# Fitting a nanobody to an exposed loop on a lipoate–protein ligase

This site poses a mixed chemical problem. A loop displays hydrophobic side chains and backbone polar groups, while acidic and basic residues surround it. A binder has to cover greasy surface without stranding hydrogen-bonding groups or crowding like charges together.

The target is a lipoate–protein ligase from Thermoprotei, possibly just one domain of it: MVEVEVTCRETFRSSKGKTVTVTAVIREGRVVEARLTGDFFVSDDSLFERLEATLSGRDCEGLKSLRLPRVLIGADEGEVVRALLRCLNC

The starting binder is a nanobody (VHH): QVQLVESGGGLVQAGGSLRLSCAASGRPLSTYNMGWFRQAPGKERDIVAAIFGGDGDAYYADSVKGRFTISRDNAKNTVYLQMNSLKPEDTAVYYCNAESAYYDRGSKGRSWGQGTQVTVSS

Modelled complex:
């Protein structure tokens, strides 16, 4: 049986006026994978990889409780979480 | 693939100025977010400044605000770092970096130059 995965793309304008896209694969109310693209810069490669990895496997409550390291320049990590919450309809 | 070559480093007295250049080939710089990082002996590589590919906005680390200016010349496919009021604490190897918004972030999605040494004597 093939499990249903849905791809969600949320494009938003950050508080600093940058265009950012969150692309998430969603399965059974959980983020399977999330990737960030757009007009932002990364201050630390390892922390950014951990940021993307930390988003995996999370449901709505898991996302709401996250504390994320500051690694994005031009966007805020909270804005990314809010985009994912929209992907999950919560 | 973008290839980056830094130049303009050297030895300078405290209070002096240097201008670093990062010449790119292979791809237009206008399609990348560009940054300058530095690494002092025994320290991690830290961001210094960045310039965004879309609108040309700049970011500066607190330690260099007001003293350093990042700029871009798309016709020459080159990014610059103007460093004024240099301090001994600015001594480091300076690296240019290109980061594509479309590709994977992190170490796999970045292109780095070889670095250029800046030494600020007291």
């Amino acid at each position: 049986m093939v499990e249903v995965e849905v791809t969600c793309r949320e494009t938003f304008r950050s508080s600093k006026g940058k265009t950012v896209t969150v692309t998430a694969v969603i399965r059974e109310g959980r983020v399977v994978e999330a990737r960030l693209t757009g007009d932002f810069f990364v201050s630390d490669d390892s922390l950014f990889e951990r940021l993307e990895a930390t988003l995996s496997g999370r449901d709505c409550e898991g996302l709401k409780s996250l504390r994320l390291p500051r690694v994005l320049i031009g966007a805020d990590e909270g804005e990314v979480v809010r985009a994912l919450l929209r992907c999950l309809n919560c | 693939q973008v290839q980056l070559v830094e130049s303009g480093g050297g030895l300078v007295q405290a209070g002096g100025s240097l201008r670093l250049s990062c010449a790119a080939s292979g791809r237009p710089l206008s399609t990348y977010n560009m940054g300058w990082f530095r690494q002092a002996p025994g320290k991690e590589r830290d961001i210094v400044a960045a310039i965004f590919g879309g609108d040309g906005d700049a970011y500066y680390a607190d330690s260099v605000k007001g003293r350093f200016t990042i700029s871009r010349d798309n016709a020459k496919n080159t990014v610059y770092l103007q460093m004024n009021s240099l301090k001994p604490e600015d001594t480091a190897v300076y690296y240019c970096n290109a980061e594509s918004a479309y590709y994977d972030r992190g170490s796999k999605g970045r292109s780095w130059g070889q670095g250029t040494q800046v030494t600020v004597s007291s």

All structures and changes in binding here are computed, not measured. Numbering is sequential along each chain rather than by an antibody scheme. Target residues are labeled as such, and the rest belong to the binder. Each candidate is compared with its parent, the best design so far.

## 1. G35→A

The modeled complex suggests that G35→A greatly tightens binding. In CDR1, glycine only grazes target F41, whereas alanine's methyl rests against the ring. CDR3 also gains hydrogen bonds, from Y102 to target T37 and from the Y103 backbone to target G38, while N33 loses its bond to the target F40 backbone. The gain may therefore reflect a resettled interface as well as the methyl itself. This becomes the parent.

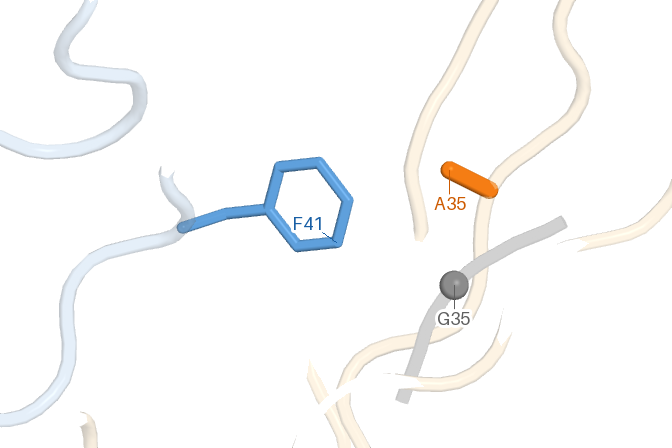
G35→A beside target F41, with the old side chain gray, the new one orange and target residues blue. These views use one predicted model apiece and draw its polar contacts as dashes; the description keeps to bonds found in a majority of the models.

## 2. N33→R/D57→I

Set against the parent, N33→R/D57→I is predicted to be far inferior. In the parent, N33 of CDR1 lies against target F41, and D57 of CDR2 sits at the fringe of target K16 and K18. The variant yields no reliable pose. Arginine may crowd the loop, or isoleucine may sacrifice a useful attraction to the lysines.

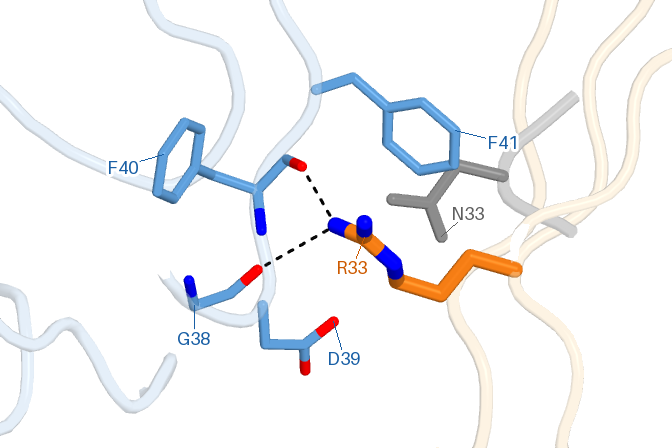
N33→R near target G38, D39, F40 and F41.

## 3. Y59→F/D104→S

For predicted binding, Y59→F/D104→S is strongly detrimental. Y59 in CDR2 contacts target I73, while D104 in CDR3 forms a salt bridge with target R35 and touches target T37. The variant cannot be placed with confidence. Phenylalanine keeps the ring but serine drops the charge, making the salt bridge my first suspect, though neither mutation is isolated.

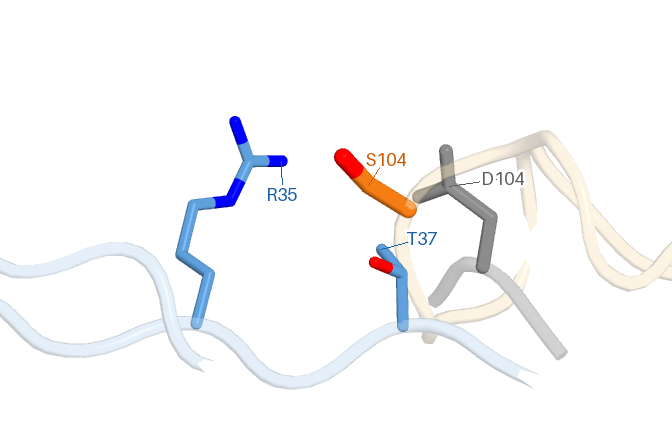
D104→S beside target R35 and T37.

## 4. N33→G/A101→D

The N33→G/A101→D variant is expected to bind much worse. Glycine gives up most of N33's contact with target F41. In CDR3, D101 hydrogen-bonds to the target G38 backbone, which alanine only brushed, but brings negative charge near target D39. The pose shifts, and framework F37 and I47 both lose target F41. Repulsion and poorer coverage of that ring plausibly outweigh the new bond.

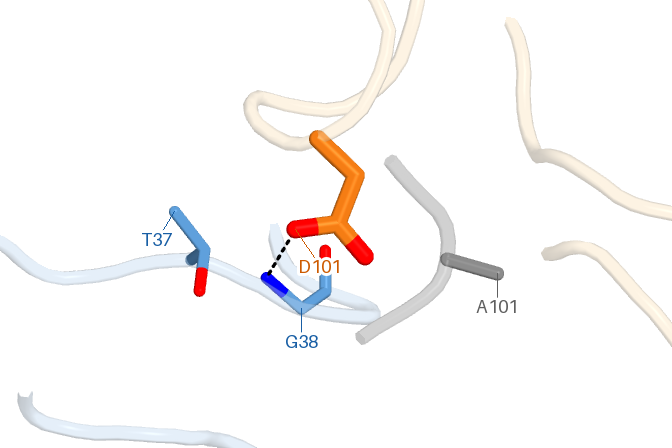
A101→D near target T37 and G38, with the old binder laid onto the new pose.

## 5. A35→P/Y103→V

Modeling suggests that A35→P/Y103→V sharply loosens binding, leaving no dependable pose. A35 touches target F41 in the parent, while Y103 pairs its backbone with target G38 and spreads its ring across target F40, V42 and F48. Valine is probably too short to cover that patch, and proline could distort the binder's strand.

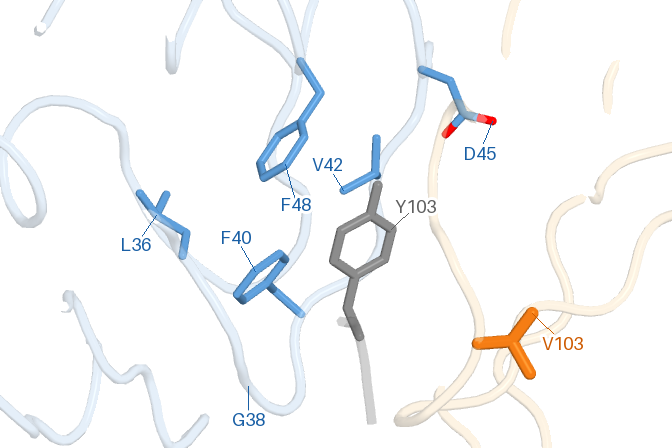
Y103→V near target G38, F40, V42 and F48, with the variant laid onto the parent's pose.

## 6. F52→R/R110→Y

Compared with the parent, F52→R/R110→Y comes out far inferior in predicted binding. F52 in CDR2 nestles among target K18, F40, F41 and I73. R110 in CDR3 bonds to the target V42 backbone and pairs with target D45. No trustworthy pose emerges, perhaps because a cation suits the greasy site beside a lysine poorly, or because tyrosine cannot replace the salt bridge.

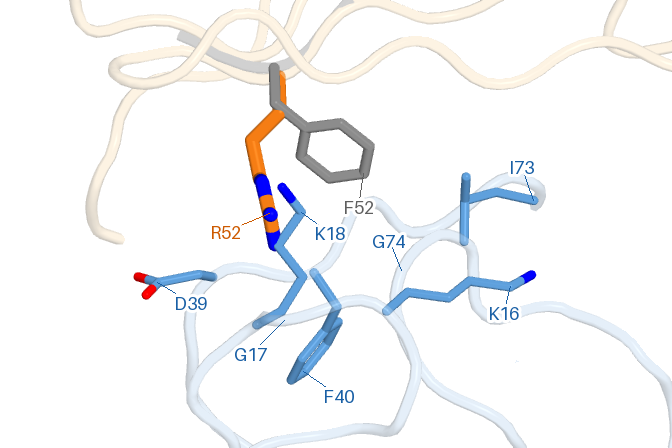
F52→R among target K18, F40 and I73, with the variant laid onto the parent's pose.

## 7. A101→Y

For binding, A101→Y is predicted to be severely detrimental. Alanine just skims target G38 and D39, and with tyrosine the complex cannot be modeled confidently. This single mutation suggests that a bulky, rigid ring fits poorly here, even though the original residue makes little contact.

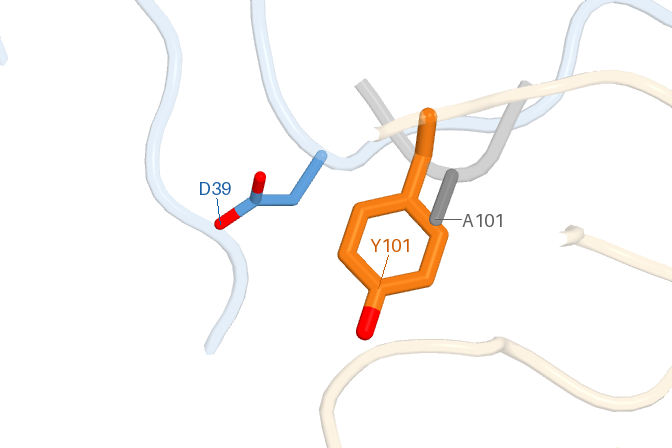
A101→Y beside target D39, with the variant laid onto the parent's pose.

## 8. E99→Q/Y102→R

The E99→Q/Y102→R variant is predicted to bind better. In CDR3, glutamine keeps glutamate's contact with target F41 and its hydrogen bond to the target V42 backbone, fits against V42 itself, and removes a negative charge near target D45. R102 preserves tyrosine's hydrogen bond to target T37, and R105 gains a salt bridge with target E33. Relieved repulsion is an attractive explanation, but the credit cannot be divided. Both mutations carry forward.

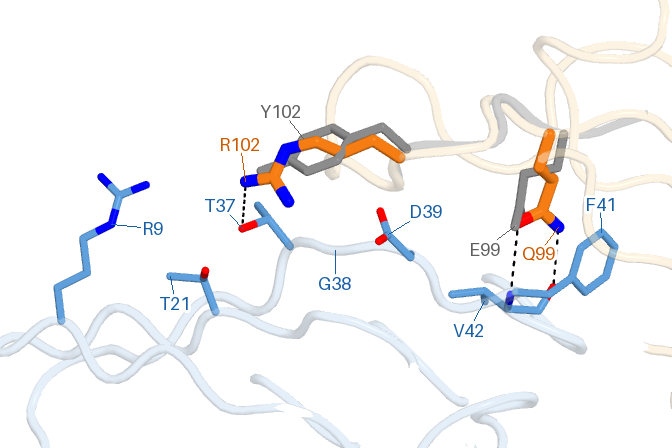
E99→Q/Y102→R near target T37, G38, F41 and V42.

## 9. A101→L

The modeled complex suggests that A101→L leaves binding essentially unchanged. Leucine, like alanine, makes only glancing contact with target G38 and D39. Elsewhere, Y103 gains a hydrogen bond to target D45, while R105 loses its salt bridge with target E33. Flexible leucine apparently finds room that tyrosine could not, but adds nothing, so A101 stays.

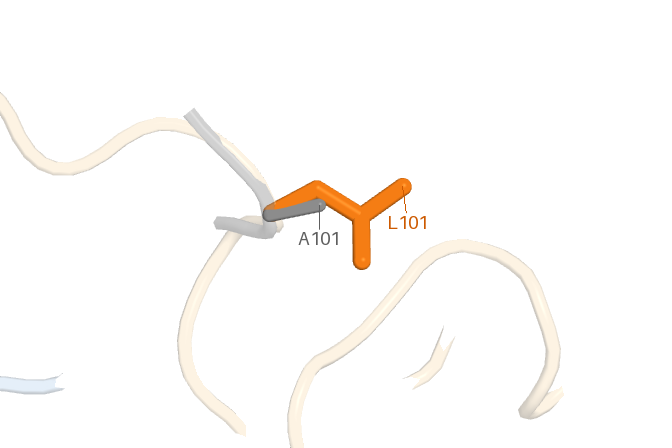
A101→L, with no target residue close enough to be drawn.

## 10. F52→R/N97→L

Against the parent, F52→R/N97→L is computed to be far inferior, with no credible pose. The pair removes the ring lodged among target K18, F40, F41 and I73, and changes a CDR3 residue that only brushes target F41. A second large loss involving R52 casts suspicion on the arginine, although it has company both times.

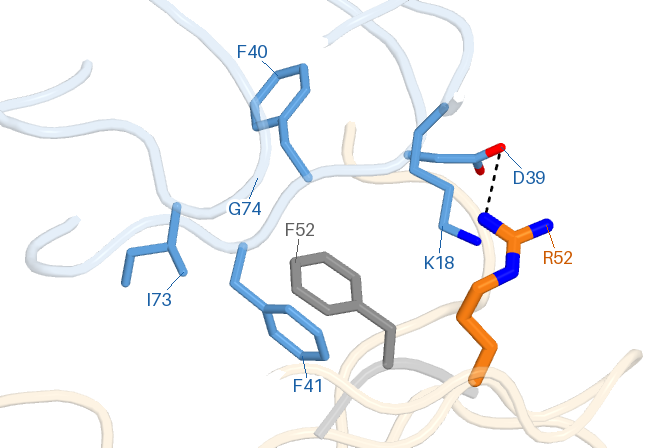
F52→R among target K18, F40, F41 and I73.

## 11. F52→Y/Y59→V

For predicted binding, F52→Y/Y59→V is heavily detrimental. Y52 hydrogen-bonds to the target I73 backbone and touches target D39, but gives up phenylalanine's hydrophobic contacts with target F41 and I73. V59 still reaches target I73 with a smaller side chain. Trading nonpolar contact for a hydrogen bond seems a poor bargain here.

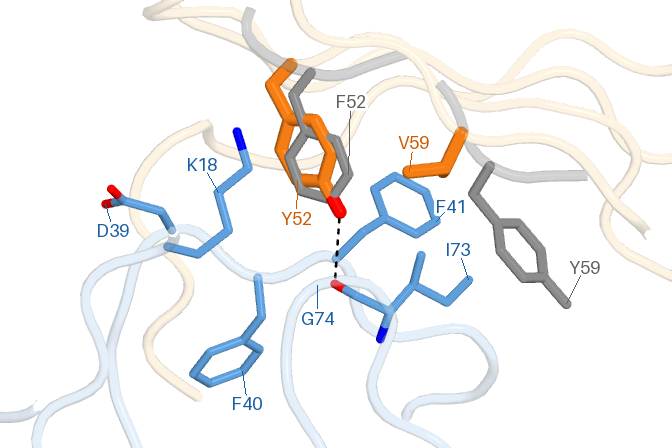
F52→Y/Y59→V near target K18, D39, F41 and I73.

## 12. F52→Y/K108→G

The F52→Y/K108→G variant is expected to bind far worse. This time Y52 retains target F41 but loses target F40 and I73, and framework I47 slips off target S43. Neither residue at CDR3 position 108 makes steady target contact. Both Y52 variants suggest that the hydroxyl unseats the ring, though glycine might also loosen CDR3.

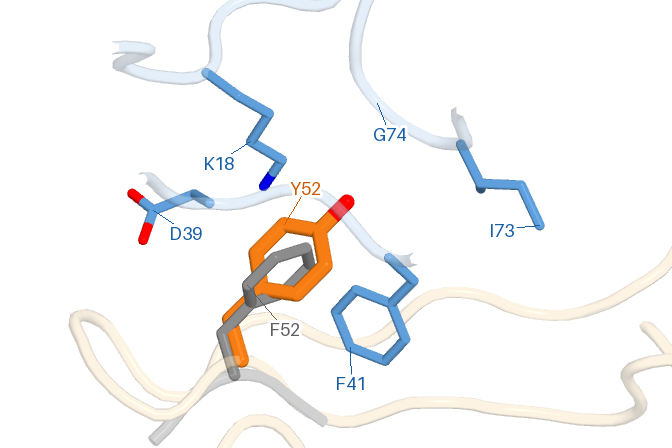
F52→Y near target K18, F41 and I73, with the old binder laid onto the new pose.

## 13. R102→N/K108→H

Modeling suggests that R102→N/K108→H makes no real difference to binding. Asparagine exchanges arginine's hydrogen bond to target T37 for one to the target G38 backbone, and H108 stays clear of the target, as lysine did. One polar contact seems to substitute for another. The parent is retained.

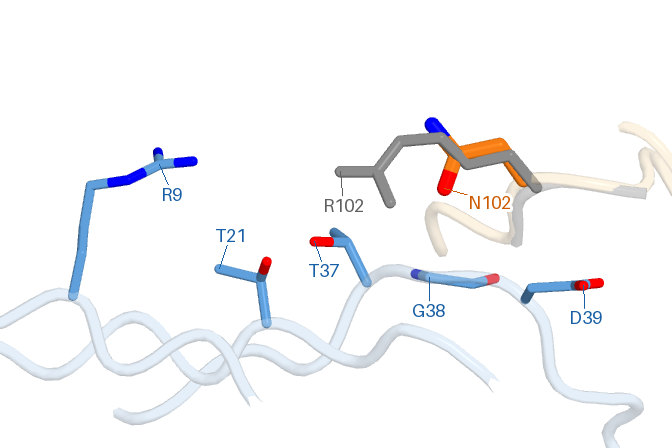
R102→N beside target T37, G38 and D39.

## 14. A35→G/G106→D

Set against the parent, A35→G/G106→D is superior in predicted binding. In CDR3, G106 had no steady contact, whereas D106 forms a salt bridge with target R35, which D104 also engages. Restoring G35 weakens its contact with target F41, but A50 in CDR2 now meets that ring, and N33 bonds to target D39. Since alanine helped earlier, the salt bridge is the likelier source of the gain, though it is not tested alone. Both mutations carry forward.

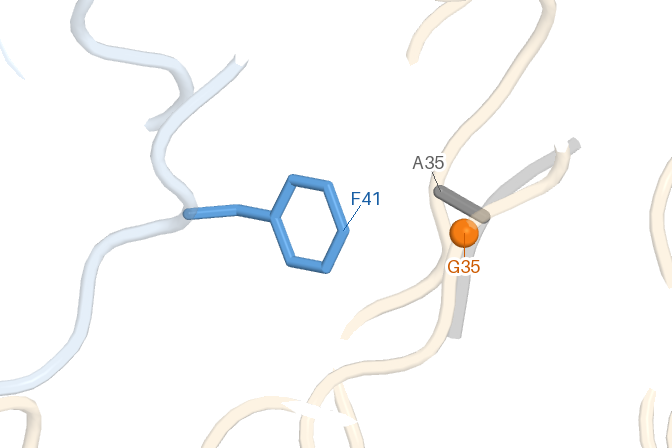
A35→G beside target F41.

## 15. R102→S

For binding, R102→S is predicted to be neutral. In this parent, arginine merely grazes target G38, and serine does the same. Neither length nor positive charge appears necessary here. R102 stays.

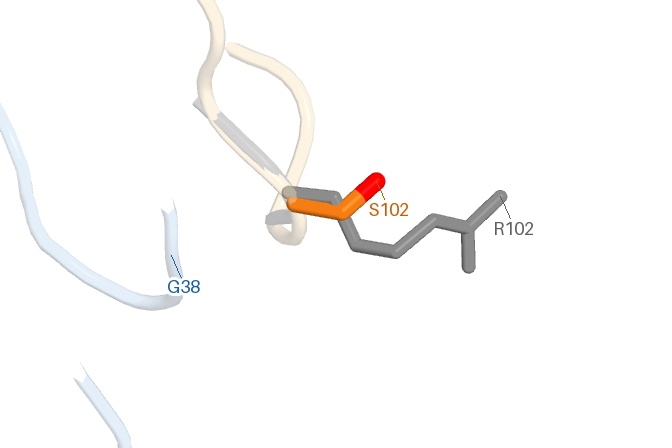
R102→S beside target G38.

## 16. Y59→R

The Y59→R variant is expected to bind about equally well. Arginine keeps tyrosine's contact with target I73 and adds a hydrogen bond to the target K16 backbone, but brings its positive charge close to target K18. These effects may cancel. Y59 stays.

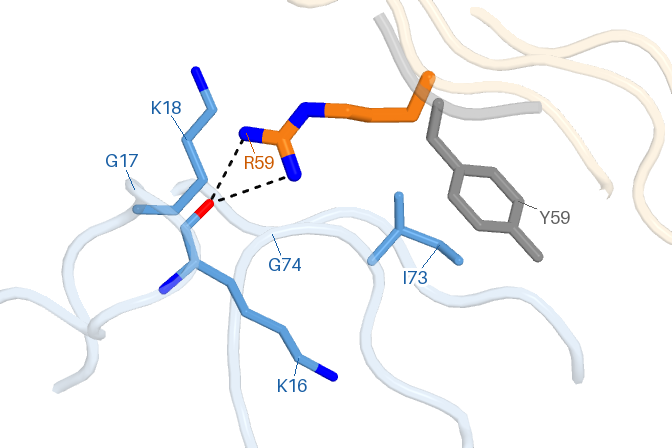
Y59→R near target K16, K18 and I73.

## 17. Q99→R/Y103→R

The modeled complex suggests that Q99→R/Y103→R greatly loosens binding. R99 reaches target F48 but loses glutamine's hydrogen bond to the target V42 backbone. R103 pairs with target E52, abandoning tyrosine's backbone bond to target G38 and its cover of target F40, V42 and F48. D104 also loses target R35. The new salt bridge evidently cannot repay these losses.

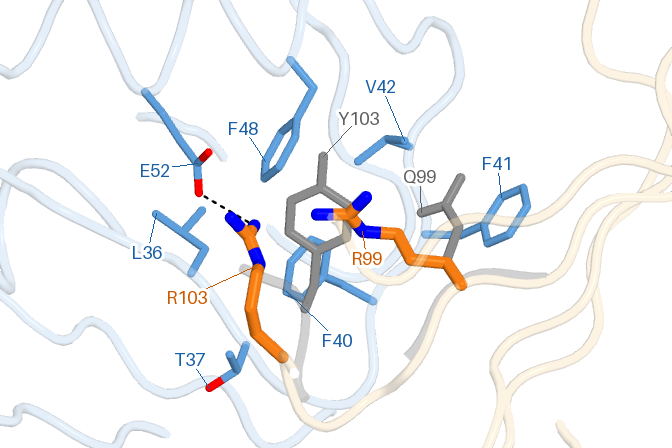
Q99→R/Y103→R near target F40, V42, F48 and E52, with the old binder laid onto the new pose.

## What this target wants

The best design is candidate 14, which differs from the start by E99→Q/Y102→R/G106→D. It has a confidently modeled interface and is predicted to bind far better than the start.

Its sequence is: QVQLVESGGGLVQAGGSLRLSCAASGRPLSTYNMGWFRQAPGKERDIVAAIFGGDGDAYYADSVKGRFTISRDNAKNTVYLQMNSLKPEDTAVYYCNAQSARYDRDSKGRSWGQGTQVTVSS

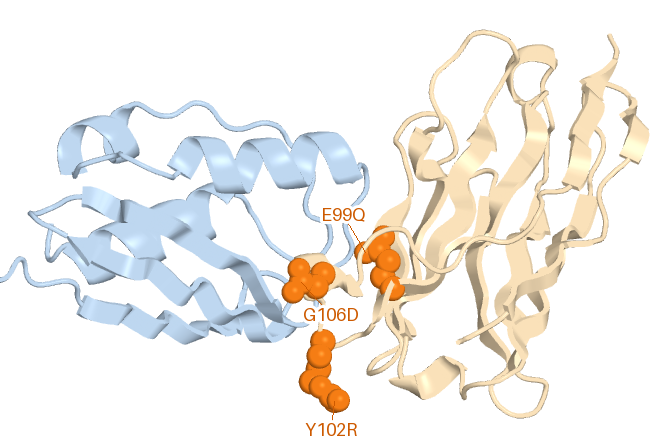
The final complex, with the target pale blue, the binder pale orange and side chains that differ from the start as orange spheres.

The predictions favor enclosing target F41 with N33, F37, I47, A50 and Q99. Alanine at 35 helps early on, but glycine works alongside D106. They favor phenylalanine at 52 against target F40 and I73, and tyrosine at 103 covering target F40, V42 and F48 while pairing with the target G38 backbone. Position 99 appears to suit a neutral hydrogen-bonding side chain.

Around that core, the models favor complementary charges: D104 and D106 for target R35, D55 for target K18, and R105 for target E33 and E52. Position 102 accepts several polar residues, 59 accepts tyrosine or arginine, and 101 accepts alanine or leucine.

The clearest thing to avoid is tyrosine at 101. On the evidence of paired mutations, the predictions also disfavor acids near target D39 or D45, replacing N33, F52 or Y103, and removing the charge at 104.